Target, a DUF4180 domain-containing protein from Burkholderiaceae: MDYRLTLIGSHRVLIQSECASPVKQEHDALDLIMLARRHRADYLVVRAQSLHHEFYRLDSGFAGAFLQKLMNYGIRIAVVGNIDEWLARSNAFREFVLESNSGKSVWFIATEQDLMSKLSA

Starting design, a 73-residue minibinder: EVEELLRELGARFPENRILFRAGARGLLGRRLPESEEEIEAFVARVSRIFDPELVAAIAELLRRYLERRRRRR

This is the structural model for those sequences.
């Protein structure tokens, strides 16, 4: 099973398994939306390494298109894992991560433990 | 220039601030389009990414900035 439903605090969270298929294209968001709606999940958790490298290159348009789709359906997303390489390569991406983390729709979080703490608060 | 655009879009659509950074900021580079032709090319690119309401707002602001720049001459 590529994703499992977990209850964390008041949230129904759909968490990507370690064996899950990678997110290869921005329109893969549509499949994730359908799955989240089936489980009545309001939060999606993906591993940073499962996202195609184009997600981290903002000039590719991948992140914008992918996130626009999720936001249209009210699905929030947390990306869990090490993204230091991408933060070092681009000021625009660093600025995007900082803005994202100050809000509630998109989070970039280093570990699953930090994620659990953030969602339980 | 680019940051001013992002601030105006974020003020108009507060819930979409991160989308403007993810999509528009990433595609713009360091400067705004300097001609109607460049604006149309950029609008075509963002139309494949954003909903029409957001695209319209981006186009409106870019054309306004172009007119301001031309009048300073």
């Amino acid at each position: 099973m590529d994703y499992r439903l977990t209850l964390i605090g008041s949230h129904r969270v759909l968490i990507q398994s370690e064996c899950a298929s990678p997110v290869k294209q921005e329109h893969d968001a549509l499949d994730l939306i359908m799955l989240a709606r089936r489980h009545r999940a309001d939060y999606l958790v993906v591993r940073a390494q499962s996202l195609h490298h184009e997600f981290y290159r903002l000039d590719s348009g991948f992140a914008g298109a992918f996130l626009q789709k999720l936001m249209n359906y009210g699905i929030r997303i947390a990306v869990v894992g090490n993204i230091d390489e991408w933060l070092a390569r681009s000021n625009a991406f660093r600025e995007f991560v900082l803005e994202s983390n100050s809000g509630k729709s998109v989070w970039f979080i280093a570990t699953e433990q930090d994620l659990m703490s953030k969602l339980s608060a | 220039e680019v940051e001013e655009l992002l601030r105006e879009l974020g003020a108009r659509f507060p819930e979409n601030r991160i989308l403007f950074r993810a999509g528009a900021r990433g595609l713009l580079g360091r400067r705004l389009p300097e001609s109607e032709e460049e604006i149309e090319a950029f609008v075509a690119r963002v139309s494949r990414i954003f909903d029409p309401e957001l695209v319209a707002a981006i186009a409106e602001l870019l054309r306004r900035y172009l007119e301001r720049r031309r009048r300073r001459r």

The site is mostly helical. Target L67, M71, F96 and V106 form a nonpolar patch, bordered by acidic E95 and E99, small G64 and A65, and polar Q68 and N72. The binder meets it with helix 2 and the loop around positions 49 to 51. All structures and outcomes here are computed predictions, with no laboratory measurement behind them. Swaps are always in the binder, and target residues are marked as such.

R17Y replaces a helix 2 arginine that forms a salt bridge with target E99. The swap is predicted to make the binder bind worse than the starting design, which remains the current lead. The variant cannot be placed reliably on the target, so loss of the charge pair is only a possible cause.

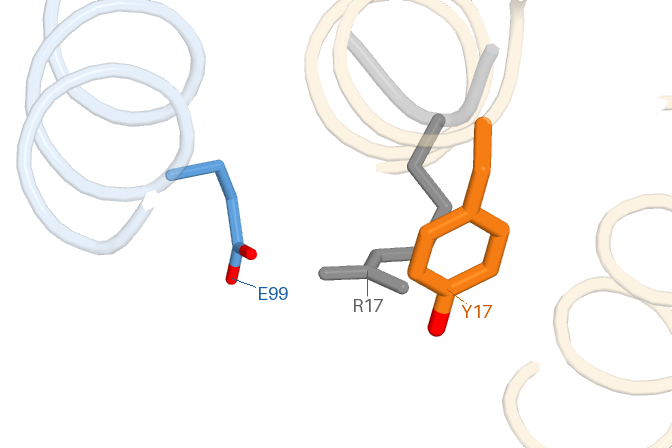
R17Y beside target E99, with the old side chain gray, the new one orange and the target blue. The close-ups each come from a single predicted structure, whose polar contacts are dashed; a bond that most other predictions lack is treated as absent in the text.

S47R puts arginine in place of a loop serine that has no steady target contact. Predicted binding moves downward, and the swap is dropped. No dependable arrangement of the complex emerges, and the serine's contacts offer no explanation.

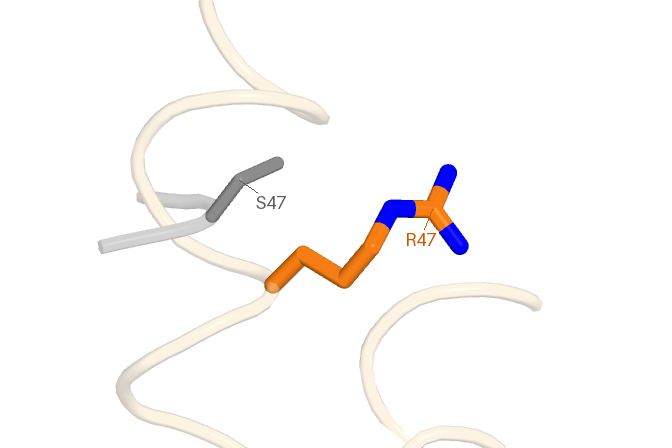
S47R, with no target residue near enough to draw.

N16Q lengthens a loop residue that also lacks a steady partner. With it, the binder is expected to bind about as tightly, and the current lead stands. Q16 only grazes target M71, probably too lightly to matter.

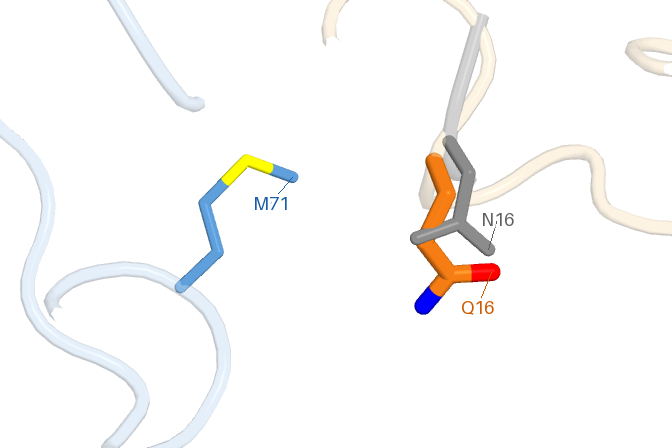
N16Q beside target M71.

A22V enlarges a helix 2 alanine that rests against target A63 and F96. There is reason to expect weaker binding, so alanine stays. The variant has no convincing docked position, perhaps because a branched side chain does not fit where a single methyl group sat.

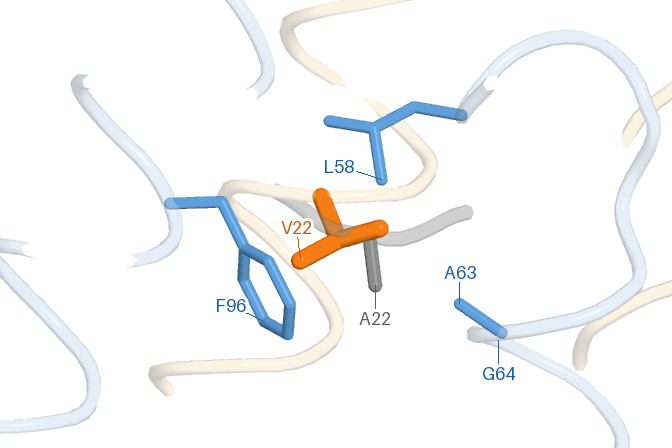
A22V with target L58, A63, G64 and F96.

G23I/R25Y/I49R alters helix 2 and the loop together. Beforehand, G23 brushes target G64, R25 brushes target A92 and E95, and I49 lies on target G64 and A65. Predicted binding is greatly enhanced, and this design becomes the current lead. I23 has no steady contact, while Y25 rests on target A92. R49 forms a salt bridge with target E26, hydrogen bonds to the backbone of target S60 and G61, and lies against that glycine; its own backbone bonds to target Q68. The unchanged F50 now covers target G64, A65 and Q68, though A22 leaves target A63. A loop anchored by polar bonds, with its ring seated alongside, could explain the gain, but no single swap can be credited.

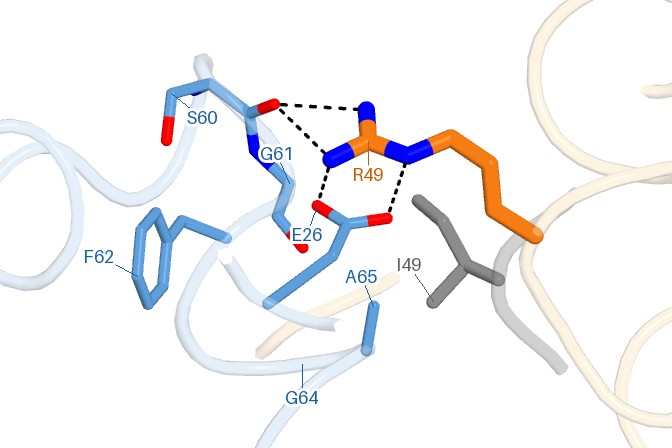
I49R with target E26, S60, G61, F62, G64 and A65.

R49H/F50H/D51T rewrites that loop, where R49 reaches target E26, S60 and G61, F50 covers target G64, A65 and Q68, and D51 hydrogen bonds to target Q68 and N72. Placed in the current lead, these swaps shift predicted binding very unfavorably and are discarded. No trustworthy complex results. Several loop contacts may fail at once, though their contributions cannot be separated.

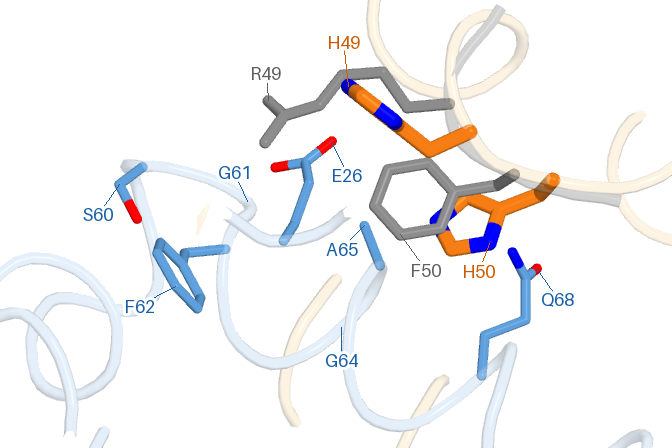
R49H and F50H, laid onto the earlier design's pose, near target E26, G61, G64, A65 and Q68.

L19V shortens a helix 2 leucine lying against target L67, Q68 and M71. The swap is predicted to make the binder bind better, and it joins the current lead. V19 keeps the same partners while its neighbors adjust: R21 pairs with target E99 in place of R17, Y25 reaches target L58, and I18 trades target M71 and V106 for F96. The smaller side chain may let the helix settle more comfortably.

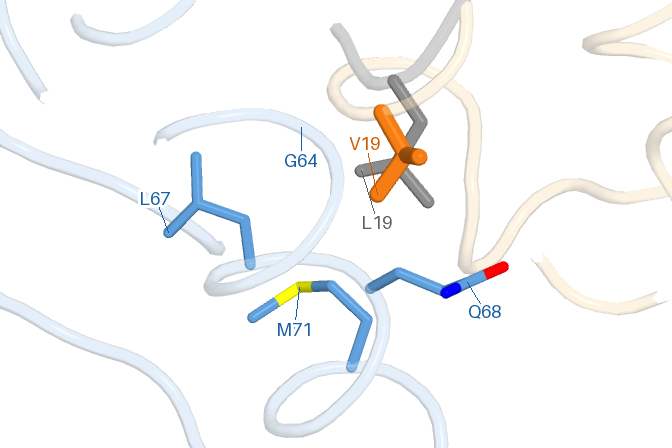
L19V with target G64, L67, Q68 and M71.

R21E/R49Q/D51E changes charged residues in helix 2 and the loop. R21 leans on target F96 and pairs with target E99, R49 pairs with target E26, and D51 bonds to target Q68 and N72. Predicted binding moves in neither direction, and the swaps are not kept. E21 sits against the like-charged target E99. Q49 hydrogen bonds to target E26 and retains the contacts with target S60 and G61, while E51 does what aspartate did. Neither salt bridge seems indispensable, although renewed packing of I18 on target M71 and V106 could mask a cost.

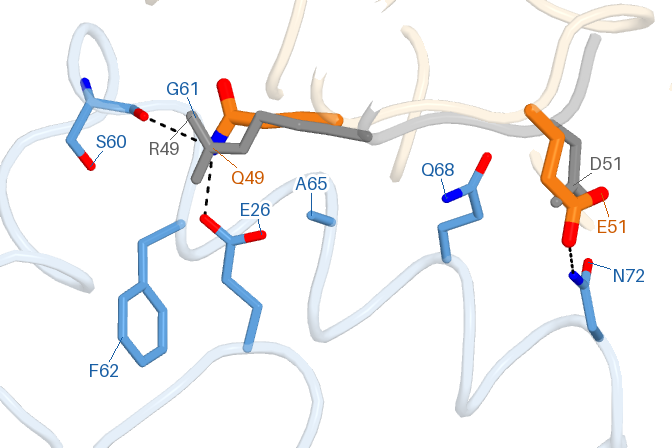
R49Q and D51E with target E26, S60, G61, Q68 and N72.

R30K exchanges a loop arginine that forms a salt bridge with target E95. With lysine, the binder is expected to bind about as tightly, so R30 stays. K30 finds no steady partner, suggesting that this pairing adds little.

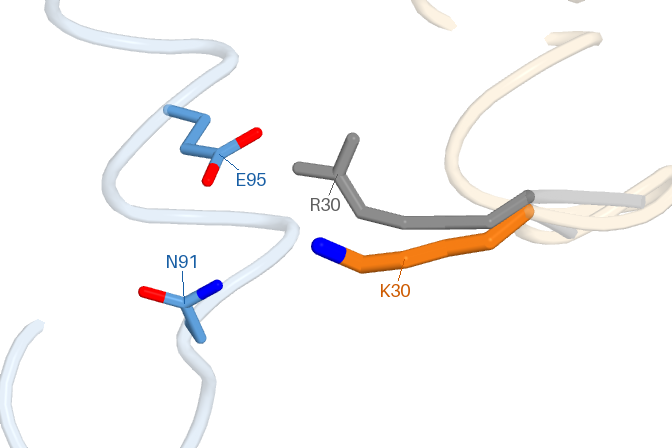
R30K with target N91 and E95.

F50L removes the loop's aromatic ring from target G64, A65 and Q68. There is reason to expect that this weakens binding, and it is not adopted. Of those partners, L50 keeps only target Q68. Glycine and alanine leave a shallow surface on a helix, which a broad ring probably covers better than leucine can.

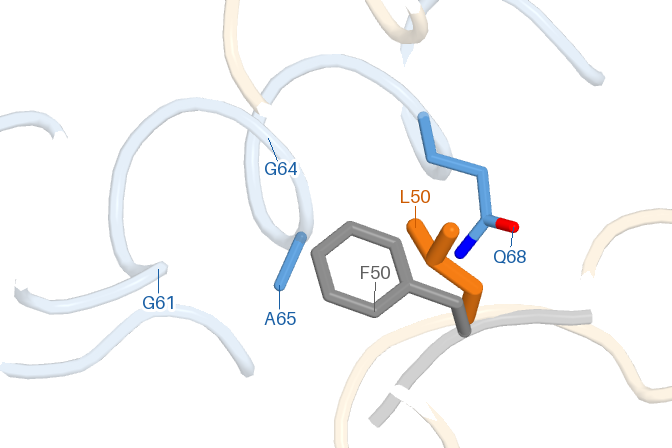
F50L with target G61, G64, A65 and Q68.

V19Y is examined at the helix 2 position facing target L67, Q68 and M71. Modelled binding is greatly diminished, and valine is retained. Y19 touches target Q68 and makes a backbone hydrogen bond to it, but loses target L67 and M71. I18 also comes away from target E99 and S100, and R21 loses its salt bridge. Tyrosine appears too bulky here, consistent with valine outperforming leucine.

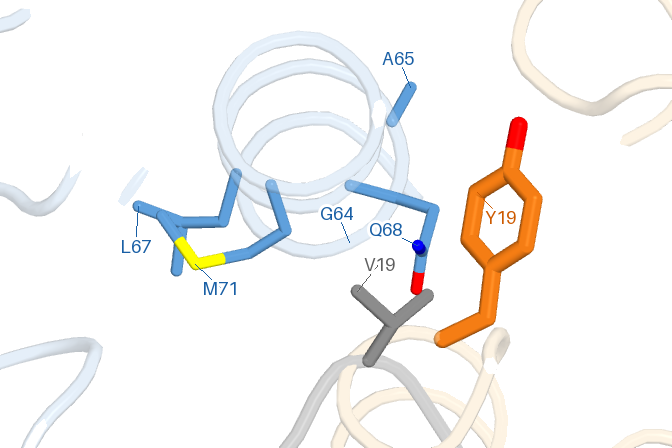
V19Y with target G64, A65, L67, Q68 and M71.

R30D reverses the charge of the loop residue paired with target E95. Placed in the current lead, it leaves predicted binding about where it was and is not carried forward. D30 has no lasting contact, while R17 regains its salt bridge with target E99. The loop can probably keep an acid clear of the target's negative charge.

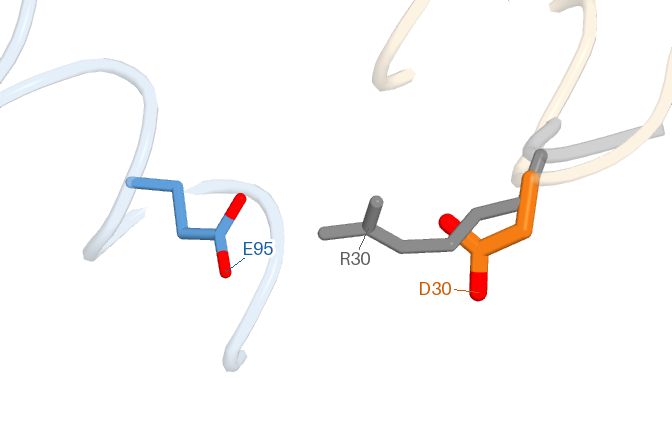
R30D beside target E95.

R49H, now alone, replaces the loop arginine that engages target E26, S60, G61 and Q68. It is predicted to make the binder bind worse, so arginine remains. H49 hydrogen bonds to target E26 and keeps the backbone bond to target Q68, but loses target S60 and G61. Glutamine preserved both in the earlier combined design, so flexible reach to that backbone may matter more than charge.

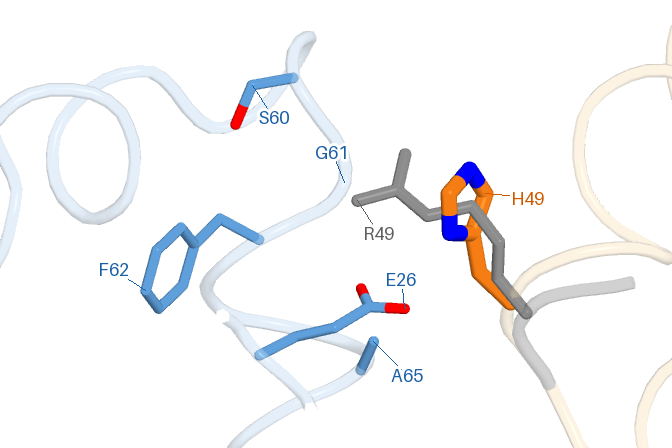
R49H with target E26, S60, G61, F62 and A65.

I18F enlarges a helix 2 isoleucine nestled against target F96, E99 and S100. The predicted direction of binding is steeply downward, and the swap is dropped. F18 actually touches a wider area, comprising target M71, F96, S100, S105 and V106. These contacts do not explain the loss, though crowding is possible.

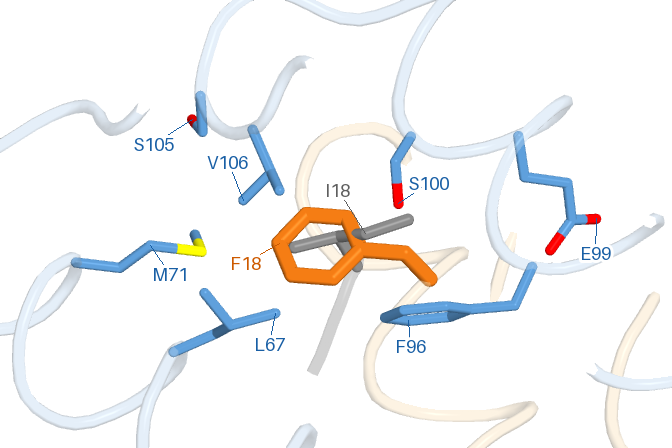
I18F with target L67, M71, F96, E99, S100, S105 and V106.

R30H puts histidine in place of the loop arginine that pairs with target E95. The binder is expected to hold about as tightly, and the current lead is unchanged. H30 makes no steady contact, like lysine and aspartate before it, which again suggests a dispensable salt bridge.

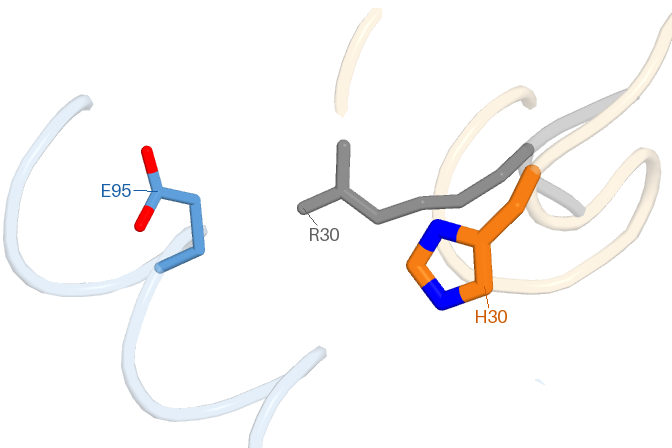
R30H beside target E95.

R21K/Y25R/G26P alters helix 2, where R21 contacts target F96 and E99, Y25 lies across target L58, E95 and F96, and G26 skims target L58 and D59. There is reason to expect much weaker binding, and the design is set aside. Its position on the target is uncertain. Proline may distort the helix, and removing tyrosine may cost packing, but neither effect is isolated.

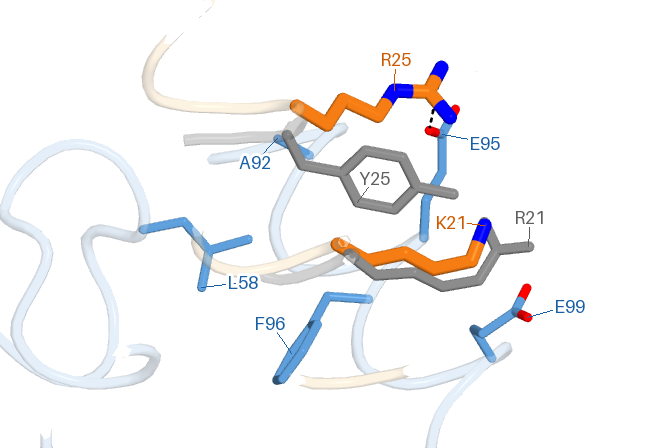
Y25R and R21K with target L58, A92, E95, F96 and E99.

Y25F removes only the hydroxyl from the helix 2 ring on target L58, E95 and F96. Computed binding is diminished, so tyrosine stays. F25 keeps target E95 and F96 but no longer reaches target L58, and R21 slips off target F96. The hydroxyl may extend or orient the ring's contact, although no hydrogen bond to the target is seen for it.

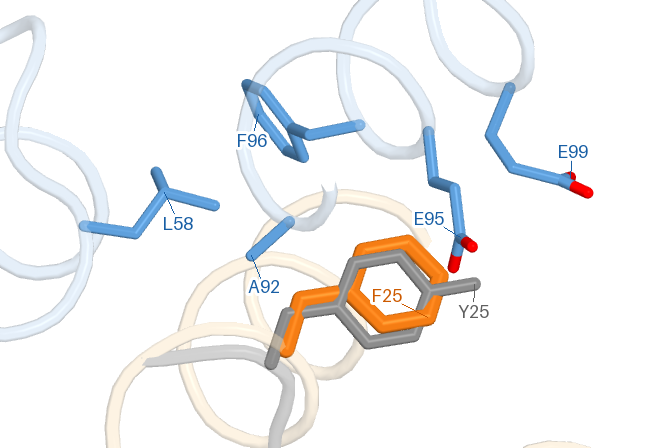
Y25F with target L58, A92, E95, F96 and E99.

R48G strips the side chain from a loop residue with no steady target contact. Placed in the current lead, it shifts predicted binding favorably and is kept. G48 has no steady contact either; I18 gains target V106, and R49 loses its backbone bond to target Q68. The contacts give no clear reason, but glycine may let the loop adopt a less strained shape.

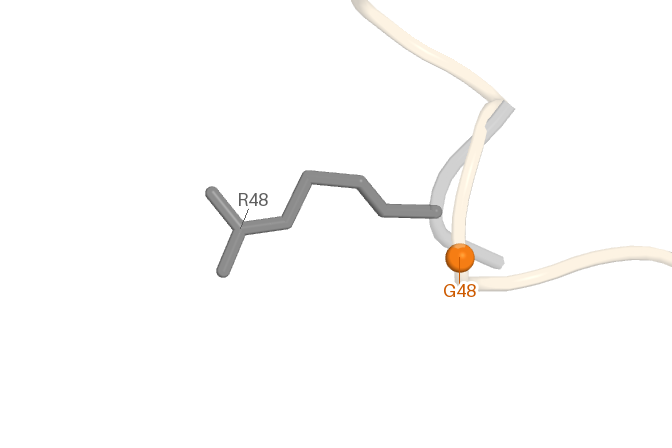
R48G, with no target residue near enough to draw.

F50K puts a flexible, charged side chain where the loop's ring covers target G64, A65 and Q68. It is predicted to make the binder bind far worse, and phenylalanine is retained. K50 only grazes target Q68 and N72, and the binder shifts position. R49 loses its bonds to target E26 and S60, and L27 leaves target G61. Together with F50L, this suggests that the ring helps seat the loop.

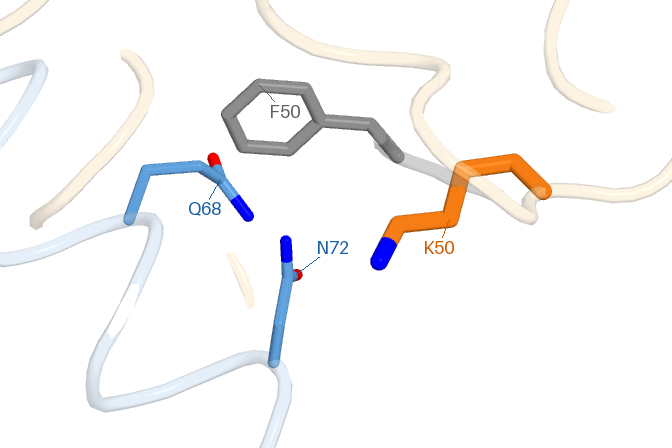
F50K, with the old binder laid onto the new pose, near target Q68 and N72.

The best design overall carries L19V/G23I/R25Y/R48G/I49R. It is predicted to bind far better than the starting design, with a confidently modelled interface.

Its sequence is: EVEELLRELGARFPENRIVFRAIAYGLLGRRLPESEEEIEAFVARVSGRFDPELVAAIAELLRRYLERRRRRR

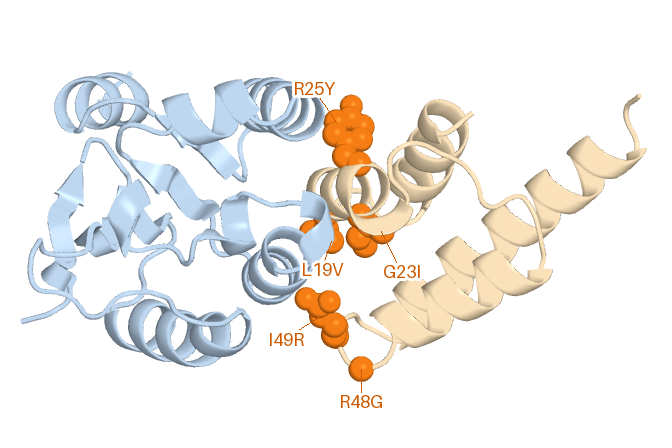
The whole final complex, with the target pale blue, the binder pale orange and side chains that differ from the start as orange spheres.

The predictions favor a binder whose helix 2 fits the nonpolar patch with compact side chains: isoleucine at 18 against target F96, S100 and V106, valine at 19 against target L67 and Q68, and alanine at 22 against target F96. Larger replacements fare worse at each position. At 25 they favor tyrosine over phenylalanine, spanning target L58, A92, E95 and F96.

In the loop, they favor glycine at 48, a long polar side chain at 49 that reaches both target E26 and the backbone of target S60, and phenylalanine at 50 over target G64, A65 and Q68. Either acidic residue at 51 maintains the bonds to target Q68 and N72. The salt bridge from position 30 appears optional, as, less certainly, does the one from 21. The choices to avoid are aromatic rings at 17, 18 or 19, valine at 22, arginine at 47, histidine at 49, loss of the ring at 50 and possibly proline within helix 2.